Reading a minibinder's interface with a bacterial KTSC domain-containing protein

The binder covers a surface of this bacterial KTSC domain-containing protein where helix, strands and loops meet. At its center is a hydrophobic patch, and around that lies a rim rich in serines and arginines.

The target sequence is MPSSVIRRFSYDEAARRLRLTFVSGAVYDYDDVPPEVAKGLAQASSKGRFFGLRVRDRYPCRRVFSARQSSDARPGR

The starting binder, a 93-residue minibinder, is GNGLNMSEEYTSKGEIILRFGELVLVMPKDPKSGSFLKGLSEDELWEKLILYEEVHDYLKLYLEIAEDKEKTKRLIEIAEKNIKITKEEIKKV

This is the structural model for those sequences.
């Protein structure tokens, strides 16, 4: 089932970094995440349950700050 | 400055909507009302738990710079109650 709390996630296998975007808008990076955990999250029928049991508080975590876009606006491109 | 600003809004459904800039979080004002968790599956309860833990995390972060620390502490207590009650419901299923 789709998660009502996790909007999206991506995994960088080379860096072993899992990035989660929550529906709230918060973005977190989890470091040292094994590929099998990231695959498990992708395949989970309940991503909220999987995250709570296998990811939260189990890996180093950082809040991600959004990169600022240039103020040079180019409308219509 | 930190640039983290918070506002709260209370809905007629008994929810508190918290805004931290563009970040939006929601929790029940009174988790013991019984209606917020009624009938939820284990998976849905886990989704609620993660939401309420996120609320708690942001409120704890905000407390350090909050203008009204008493209000922020009260909101933290509400978040903690939501977490506790949701965990208790998960154990029942």
């Amino acid at each position: 089932m789709p998660s009502s709390v996790i909007r999206r996630f991506s995994y960088d296998e080379a860096a072993r970094r899992l990035r989660l975007t929550f529906v709230s808008g918060a973005v977190y990076d989890y470091d040292d995440v094994p590929p099998e955990v990231a695959k498990g999250l992708a395949q989970a029928s309940s991503k909220g349950r999987f995250f709570g049991l296998r990811v939260r508080d189990r890996y180093p975590c950082r809040r991600v700050f959004s990169a600022r876009q240039s103020s040079d606006a180019r409308p219509g491109r | 400055g930190n640039g983290l600003n918070m506002s709260e809004e209370y809905t007629s459904k008994g929810e508190i909507i918290l805004r931290f800039g563009e970040l939006v979080l929601v929790m029940p004002k009174d988790p013991k009302s019984g209606s917020f968790l009624k009938g939820l599956s284990e998976d849905e309860l886990w989704e609620k738990l993660i939401l309420y833990e996120e609320v708690h995390d942001y409120l704890k972060l905000y407390l350090e710079i909050a203008e009204d620390k008493e209000k922020t502490k009260r909101l933290i207590e509400i978040a903690e109650k939501n977490i506790k009650i949701t965990k208790e419901e998960i154990k029942k299923v």

The binder's first helix lies across this surface. Its I50 sits in the patch formed by target V5, F22, G48 and F51, and its W46 rests against target R49, G52 and L53. Acidic residues along the helix pair with target R49 and R56, while the binder's third strand runs past target S24 and A26. Every structure and binding effect described here is a computational prediction, not a measurement. Each design mutates the running best, which is initially the starting binder.

The binder carrying E47D is predicted to outperform the starting design in binding the target. The glutamate, on the first helix, hydrogen-bonds to target S3 and S4 and to the backbone of S4, V5 and G48. In this model the aspartate simply rests against S4 and V5. Losing hydrogen bonds does not explain a gain, though a shorter acid may fit more comfortably beside this loop. E47D is carried forward.

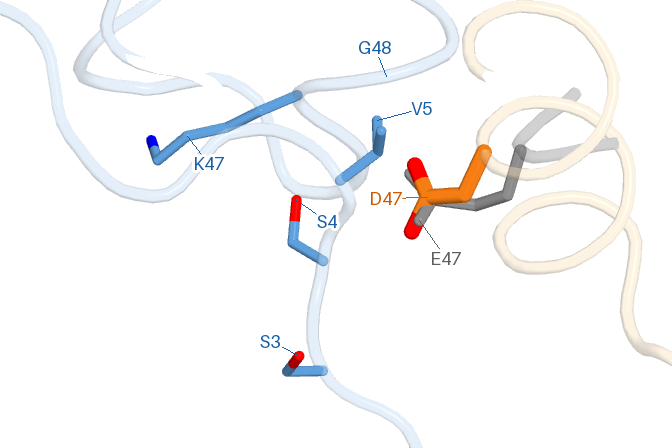
E47D is shown with the old side chain in gray, the new one in orange, and target S3, S4, V5, K47 and G48 in blue. These views use one predicted model apiece and draw its polar contacts as dashes; the discussion ignores those that don't recur across predictions.

After G1Q, the predicted affinity is about the same. The glycine at the binder's N-terminus only grazes target Q69, and the glutamine finds no lasting partner, so there is little interface here to change. The mutation is not kept.

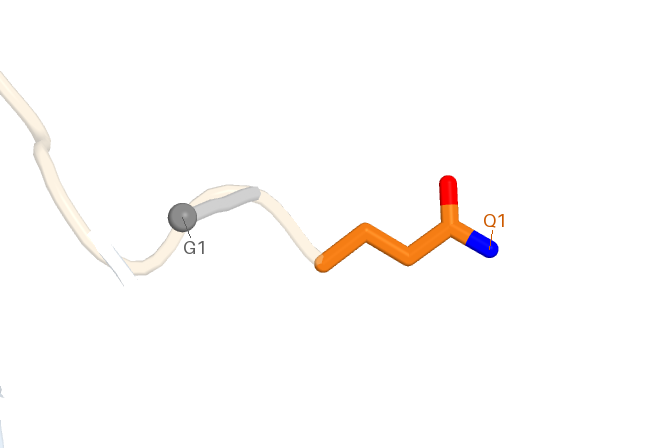
G1Q is shown with the old binder laid onto the new pose and no target residue near enough to draw.

Applied to the running best, L23V+F58's aromatic counterpart aside, the pair L23V+Y58F is predicted to be strongly beneficial. On the binder's third strand, L23 touches target G25 and A26, whereas valine touches S24 and A26. On the helix, F58 keeps the tyrosine's contact with target R63 and adds A26. Valine suits strands, and a ring without its hydroxyl may settle more easily beside alanine, but the credit cannot be divided. Both mutations are carried forward.

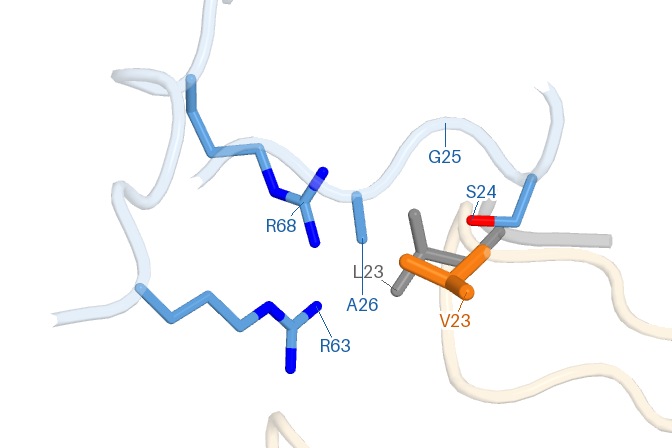
L23V is shown with target S24, G25, A26, R63 and R68.

The design carrying D47L+L51V is predicted to fall far short of the running best. Beforehand, binder D47 lies against target V5 and L51 just brushes it. Afterward, the binder cannot be placed reliably, so there are no new contacts to read. Leucine may be a poor match for the serine-rich loop, although either mutation could contribute.

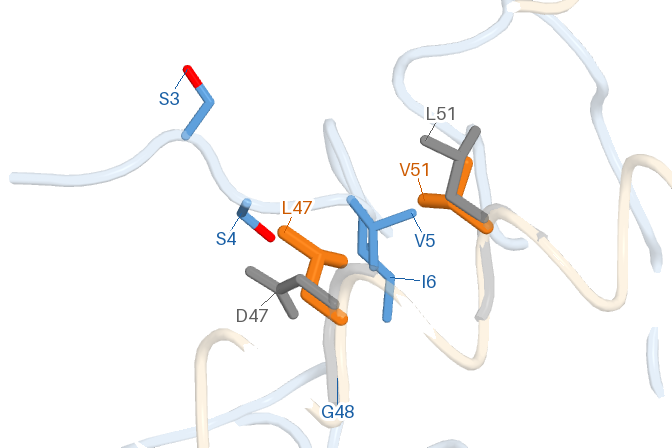
D47L+L51V is laid onto the earlier design's pose beside target S3, S4, V5, I6 and G48.

After E22G+E54R, the computed affinity is much lower. Binder loop residue 22 gives up only faint contacts with target S24 and S66. On the helix, E54 touches target F22 and hydrogen-bonds to S24, while arginine loses that bond and lies against F22 and Y28. The binder shifts: its D57 trades a salt bridge with target R56 for a hydrogen bond to Y28, its F58 leaves target A26 and R63, and its K87 approaches the like-charged R56. Reversing a charge near so many arginines is a plausible cause.

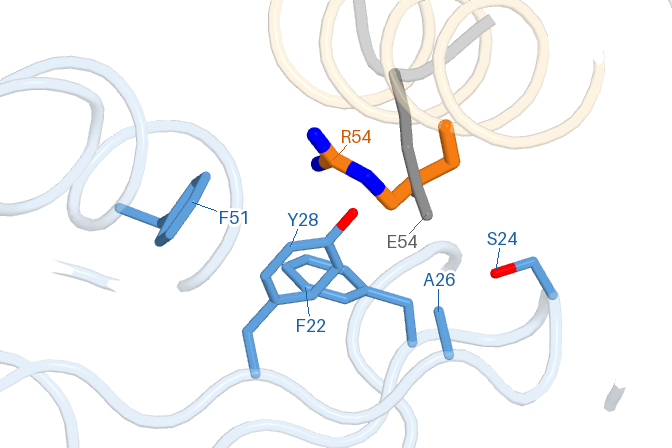
E54R is shown with target F22, S24, A26, Y28 and F51.

On its own, E54I is predicted to be detrimental to binding. Isoleucine touches target F22 and Y28 but cannot make the glutamate's hydrogen bond to S24. Binder W46, D57 and L61 gain contacts with target G48, Y28 and R63, respectively, while binder D43 loses its packing against S46. The added contacts do not compensate, which suggests that position 54 is better served by a suitable polar group.

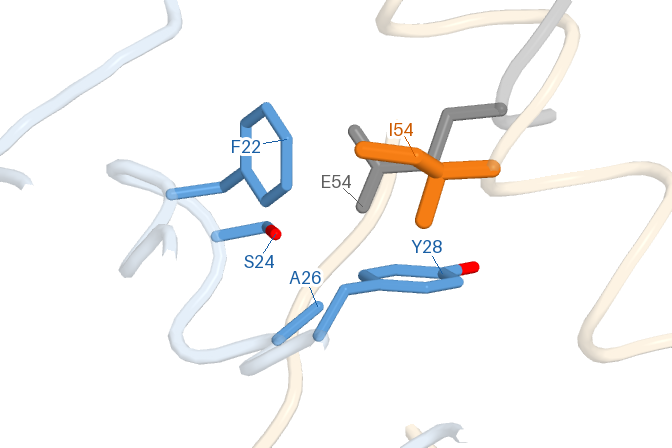
E54I is shown with target F22, S24, A26 and Y28.

The binder with E22D+I50Y is expected to bind far less well than the running best, and no dependable pose emerges. Binder E22 is at the fringe of the interface, whereas I50 fills the central hydrophobic patch. The likelier problem is that tyrosine is too bulky for that space, though the pair does not isolate it.

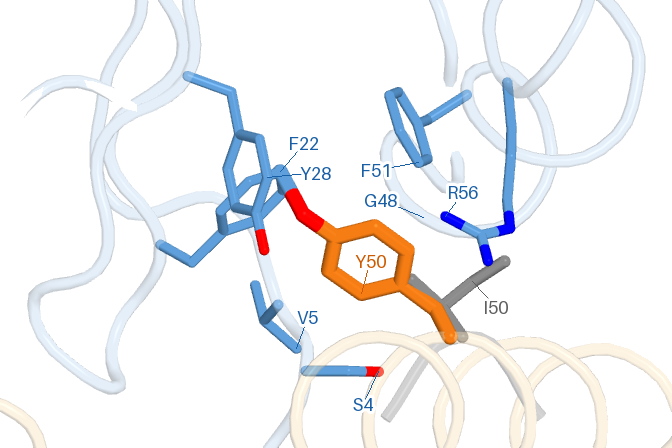
I50Y is shown with target residues including V5, F22, G48 and F51.

After D43E+D47E, the predicted affinity is much lower. Each helix residue keeps its charge and grows by one methylene. Binder residue 43 loses its hydrogen bond to target S46, though it still touches S46 and now reaches M1. Residue 47 stays against target V5 and regains hydrogen bonds to S3 and S4. Length seems to matter here, and extra hydrogen bonds do not guarantee a better design.

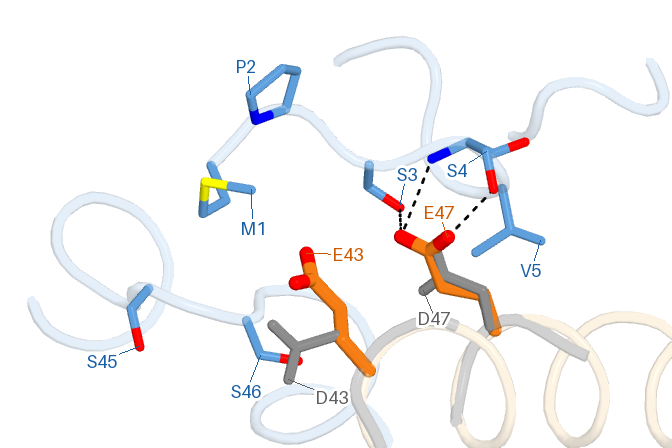
D43E+D47E is shown with target residues including M1, S3, S4, V5 and S46.

The pair V23Q+E54L is predicted to be strongly detrimental. Glutamine on the binder's strand keeps the valine's contact with target S24 and hydrogen-bonds to R63, but leaves A26. Leucine at 54 behaves like the earlier isoleucine, touching target F22 and Y28 and giving up the bond to S24. Swapping polar and hydrophobic character may carry a cost at both sites.

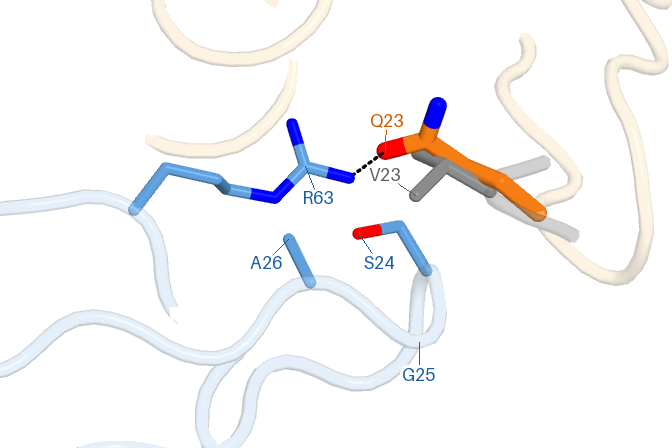
V23Q is shown with target S24, G25, A26 and R63.

Carrying V23M+L25T, the binder underperforms the running best in modelled binding. Methionine touches target S24 but not A26, and threonine nearly loses the leucine's contact with S24. Binder F58 also parts from target A26 and R63, although binder L51 now meets V5. These strand residues may help to seat the neighboring helix.

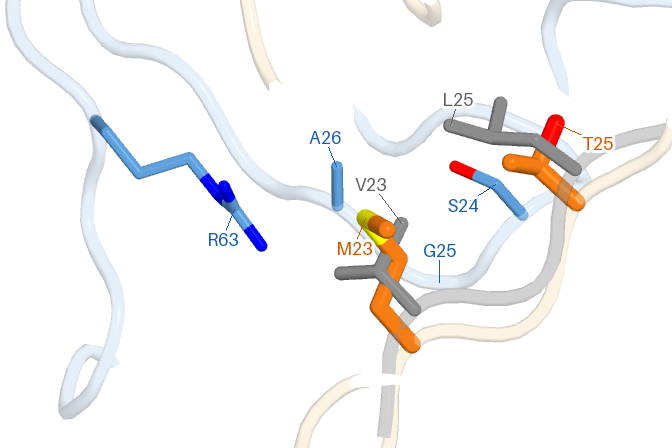
V23M+L25T is shown with target S24, G25, A26 and R63.

After E53Y, the computed affinity is essentially unchanged. The helix glutamate both lies against target R56 and forms a salt bridge with it, and tyrosine keeps only the packing. An aromatic ring can interact favorably with arginine, which may offset the lost bridge. The running best retains E53.

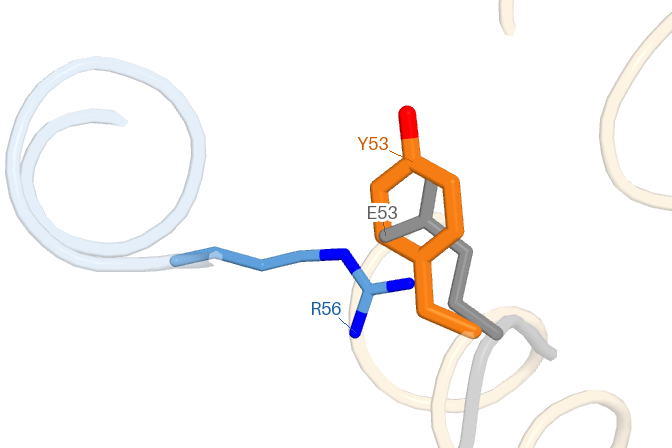
E53Y is shown with target R56.

Applied to the running best, D47S is predicted to weaken binding. Serine keeps the aspartate's contact with target V5 and adds packing and a hydrogen bond with S4, so the contacts do not explain the loss. Taken with the glutamate result, this suggests that the site prefers a side chain that is both short and negatively charged.

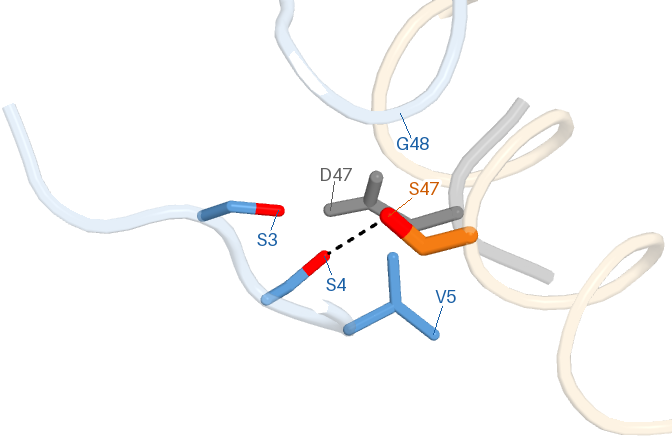
D47S is shown with target S3, S4, V5 and G48.

The design carrying D43F is predicted to trail the running best by a wide margin. Binder D43, near the start of the helix, hydrogen-bonds to target S46, and with phenylalanine there the binder has no trustworthy placement. The ring cannot make that bond and may crowd the target's loop.

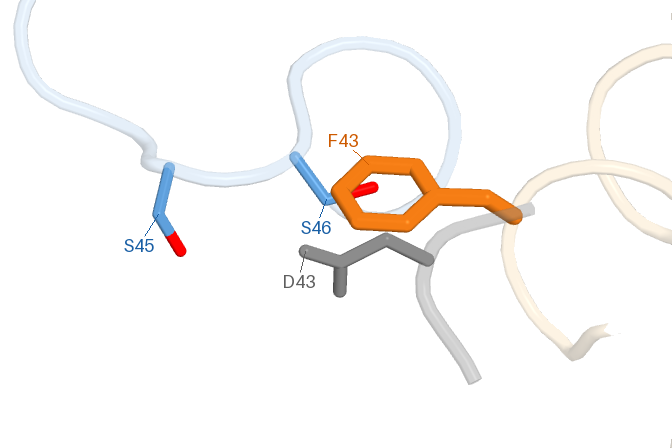
D43F is shown with target S45 and S46.

After L61E, the predicted affinity is higher. The leucine, far along the binder's helix, has no consistent contact with the target, whereas glutamate forms a salt bridge with target R63. The gain probably comes from giving an idle position a charge that complements the rim. L61E joins the running best.

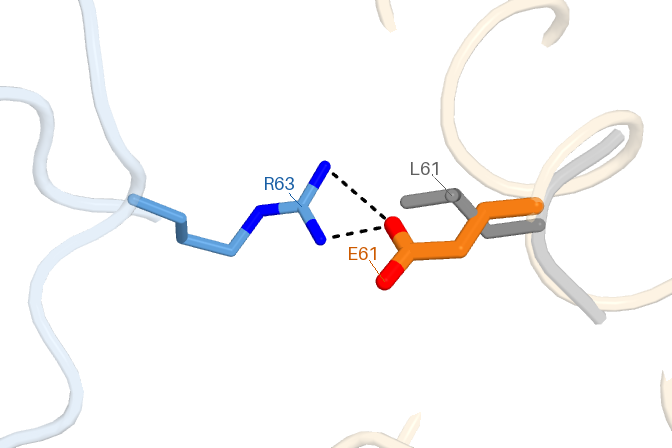
L61E is shown with target R63.

Together, V23L+I50H are predicted to be very harmful to binding. Binder V23 sits against target S24 and A26, and I50 against V5, G48 and F51, but the variant yields no reliable pose. Histidine puts a polar ring into the hydrophobic patch, and leucine undoes part of an earlier favorable pair, so both may contribute.

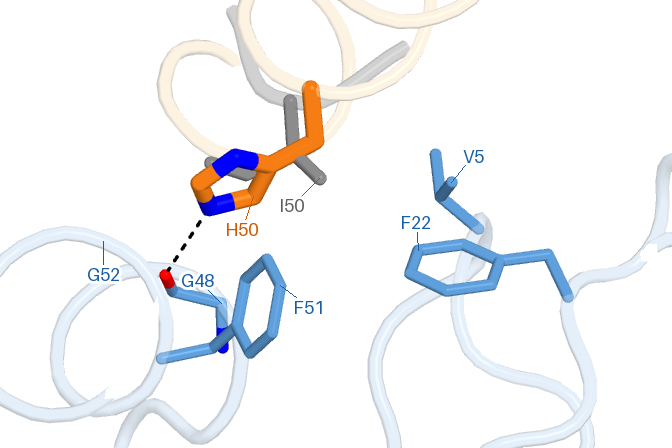
I50H is shown with target V5, F22, G48, F51 and G52.

With E54N+F58L, the binder is predicted to outperform the running best. Asparagine stays against target F22 without the glutamate's hydrogen bond to S24. Leucine stays against target R63 but leaves A26, and binder D43 loses its packing on S46. These losses do not account for the improvement. Asparagine is small and polar, unlike the other replacements at 54, which may help, but neither mutation is tested alone. Both are carried forward.

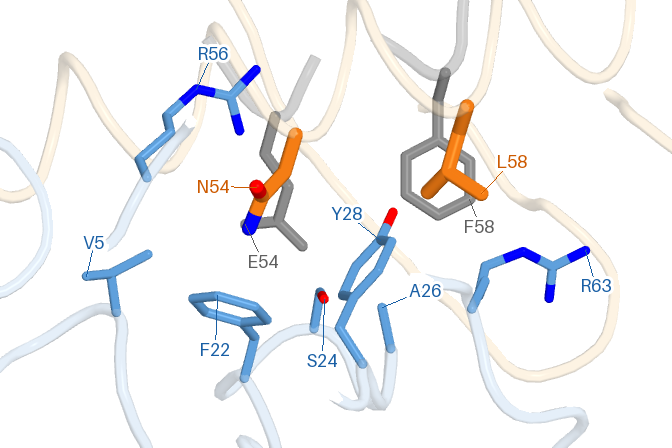
E54N+F58L is shown with target residues including F22, S24, A26 and R63.

After I50T, the expected affinity is lower. Threonine still touches target V5, F22 and F51 but no longer reaches G48. It is branched like isoleucine, yet smaller and more polar, so it probably fills the patch less well. I50 stays.

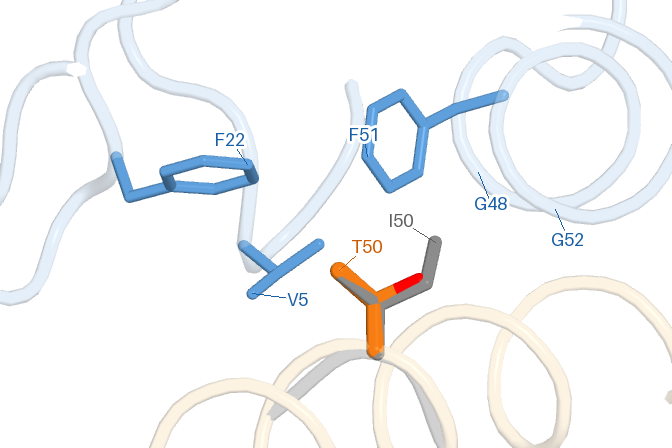
I50T is shown with target V5, F22, G48, F51 and G52.

Applied alone, E22G is predicted to be neutral for binding. In the running best, this binder loop glutamate forms a salt bridge with target R68, while glycine only skims S24. The bridge appears dispensable, which also points toward E54R as the trouble in the earlier pair. The running best is unchanged.

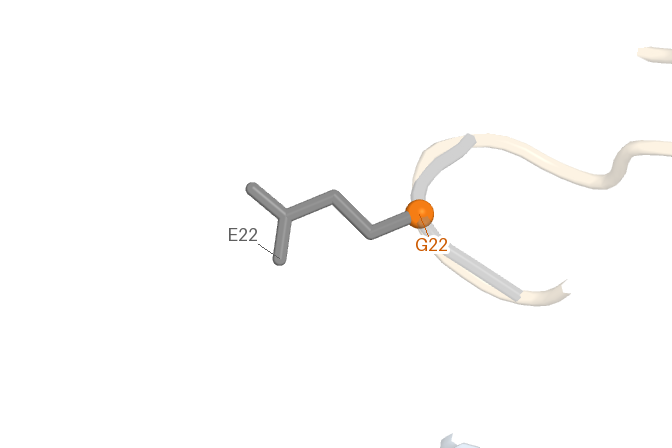
E22G is shown with the old binder laid onto the new pose and no target residue within drawing distance.

The binder carrying E42Y+I50S is predicted to bind far more weakly than the running best, and its pose is uncertain. Tyrosine removes the charge that binder E42 pairs with target R49, and serine removes most of the side chain that fills the central patch. The threonine result makes I50S a likely contributor, but the share due to E42Y is unknown.

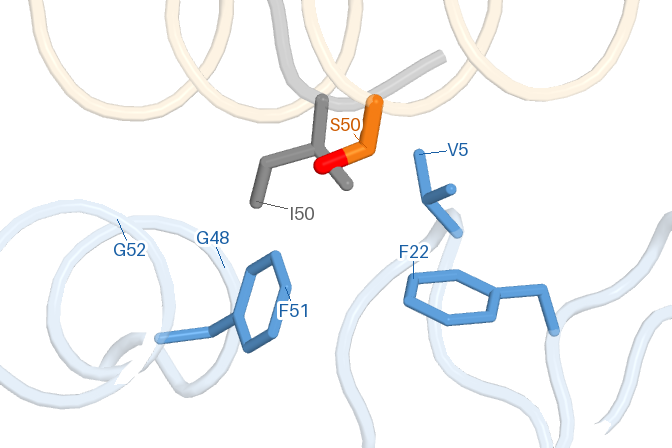
I50S is shown with target V5, F22, G48, F51 and G52.

The best design overall carries L23V+E47D+E54N+Y58L+L61E. It is predicted to bind far better than the start, and its interface is modelled with confidence.

Its sequence is GNGLNMSEEYTSKGEIILRFGEVVLVMPKDPKSGSFLKGLSEDELWDKLILYENVHDLLKEYLEIAEDKEKTKRLIEIAEKNIKITKEEIKKV

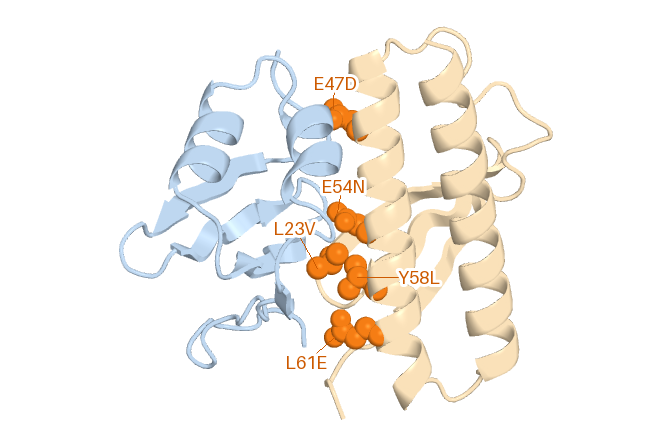
The final complex is shown with the target in pale blue, the binder in pale orange, and side chains that differ from the start as orange spheres.

For this target, the predictions favor a helix with a hydrophobic center and acidic flanks. Binder I50 fills the patch of target V5, F22, G48 and F51, with W46, never varied here, alongside. Short acids suit binder positions 43 and 47: in the final model, D43 hydrogen-bonds to target S46, and D47 to S3 and S4. Binder E42 pairs with target R49, E53 and D57 with R56, and E61 with R63. Salt bridges differ in value, since adding the acid at 61 helps, while replacing those at 22 and 53 changes little.

Near the target's strands, the predictions favor binder V23 and L25 by target S24, a small polar N54 on F22, and L58 on R63, although this evidence comes mostly from paired mutations. The backbone of binder V24 also hydrogen-bonds to that of target S24. The changes to avoid, by the same predictions, are polar or oversized residues at binder position 50, departures from aspartate at 43 and 47, hydrophobic or positive residues at 54, and longer side chains at 23.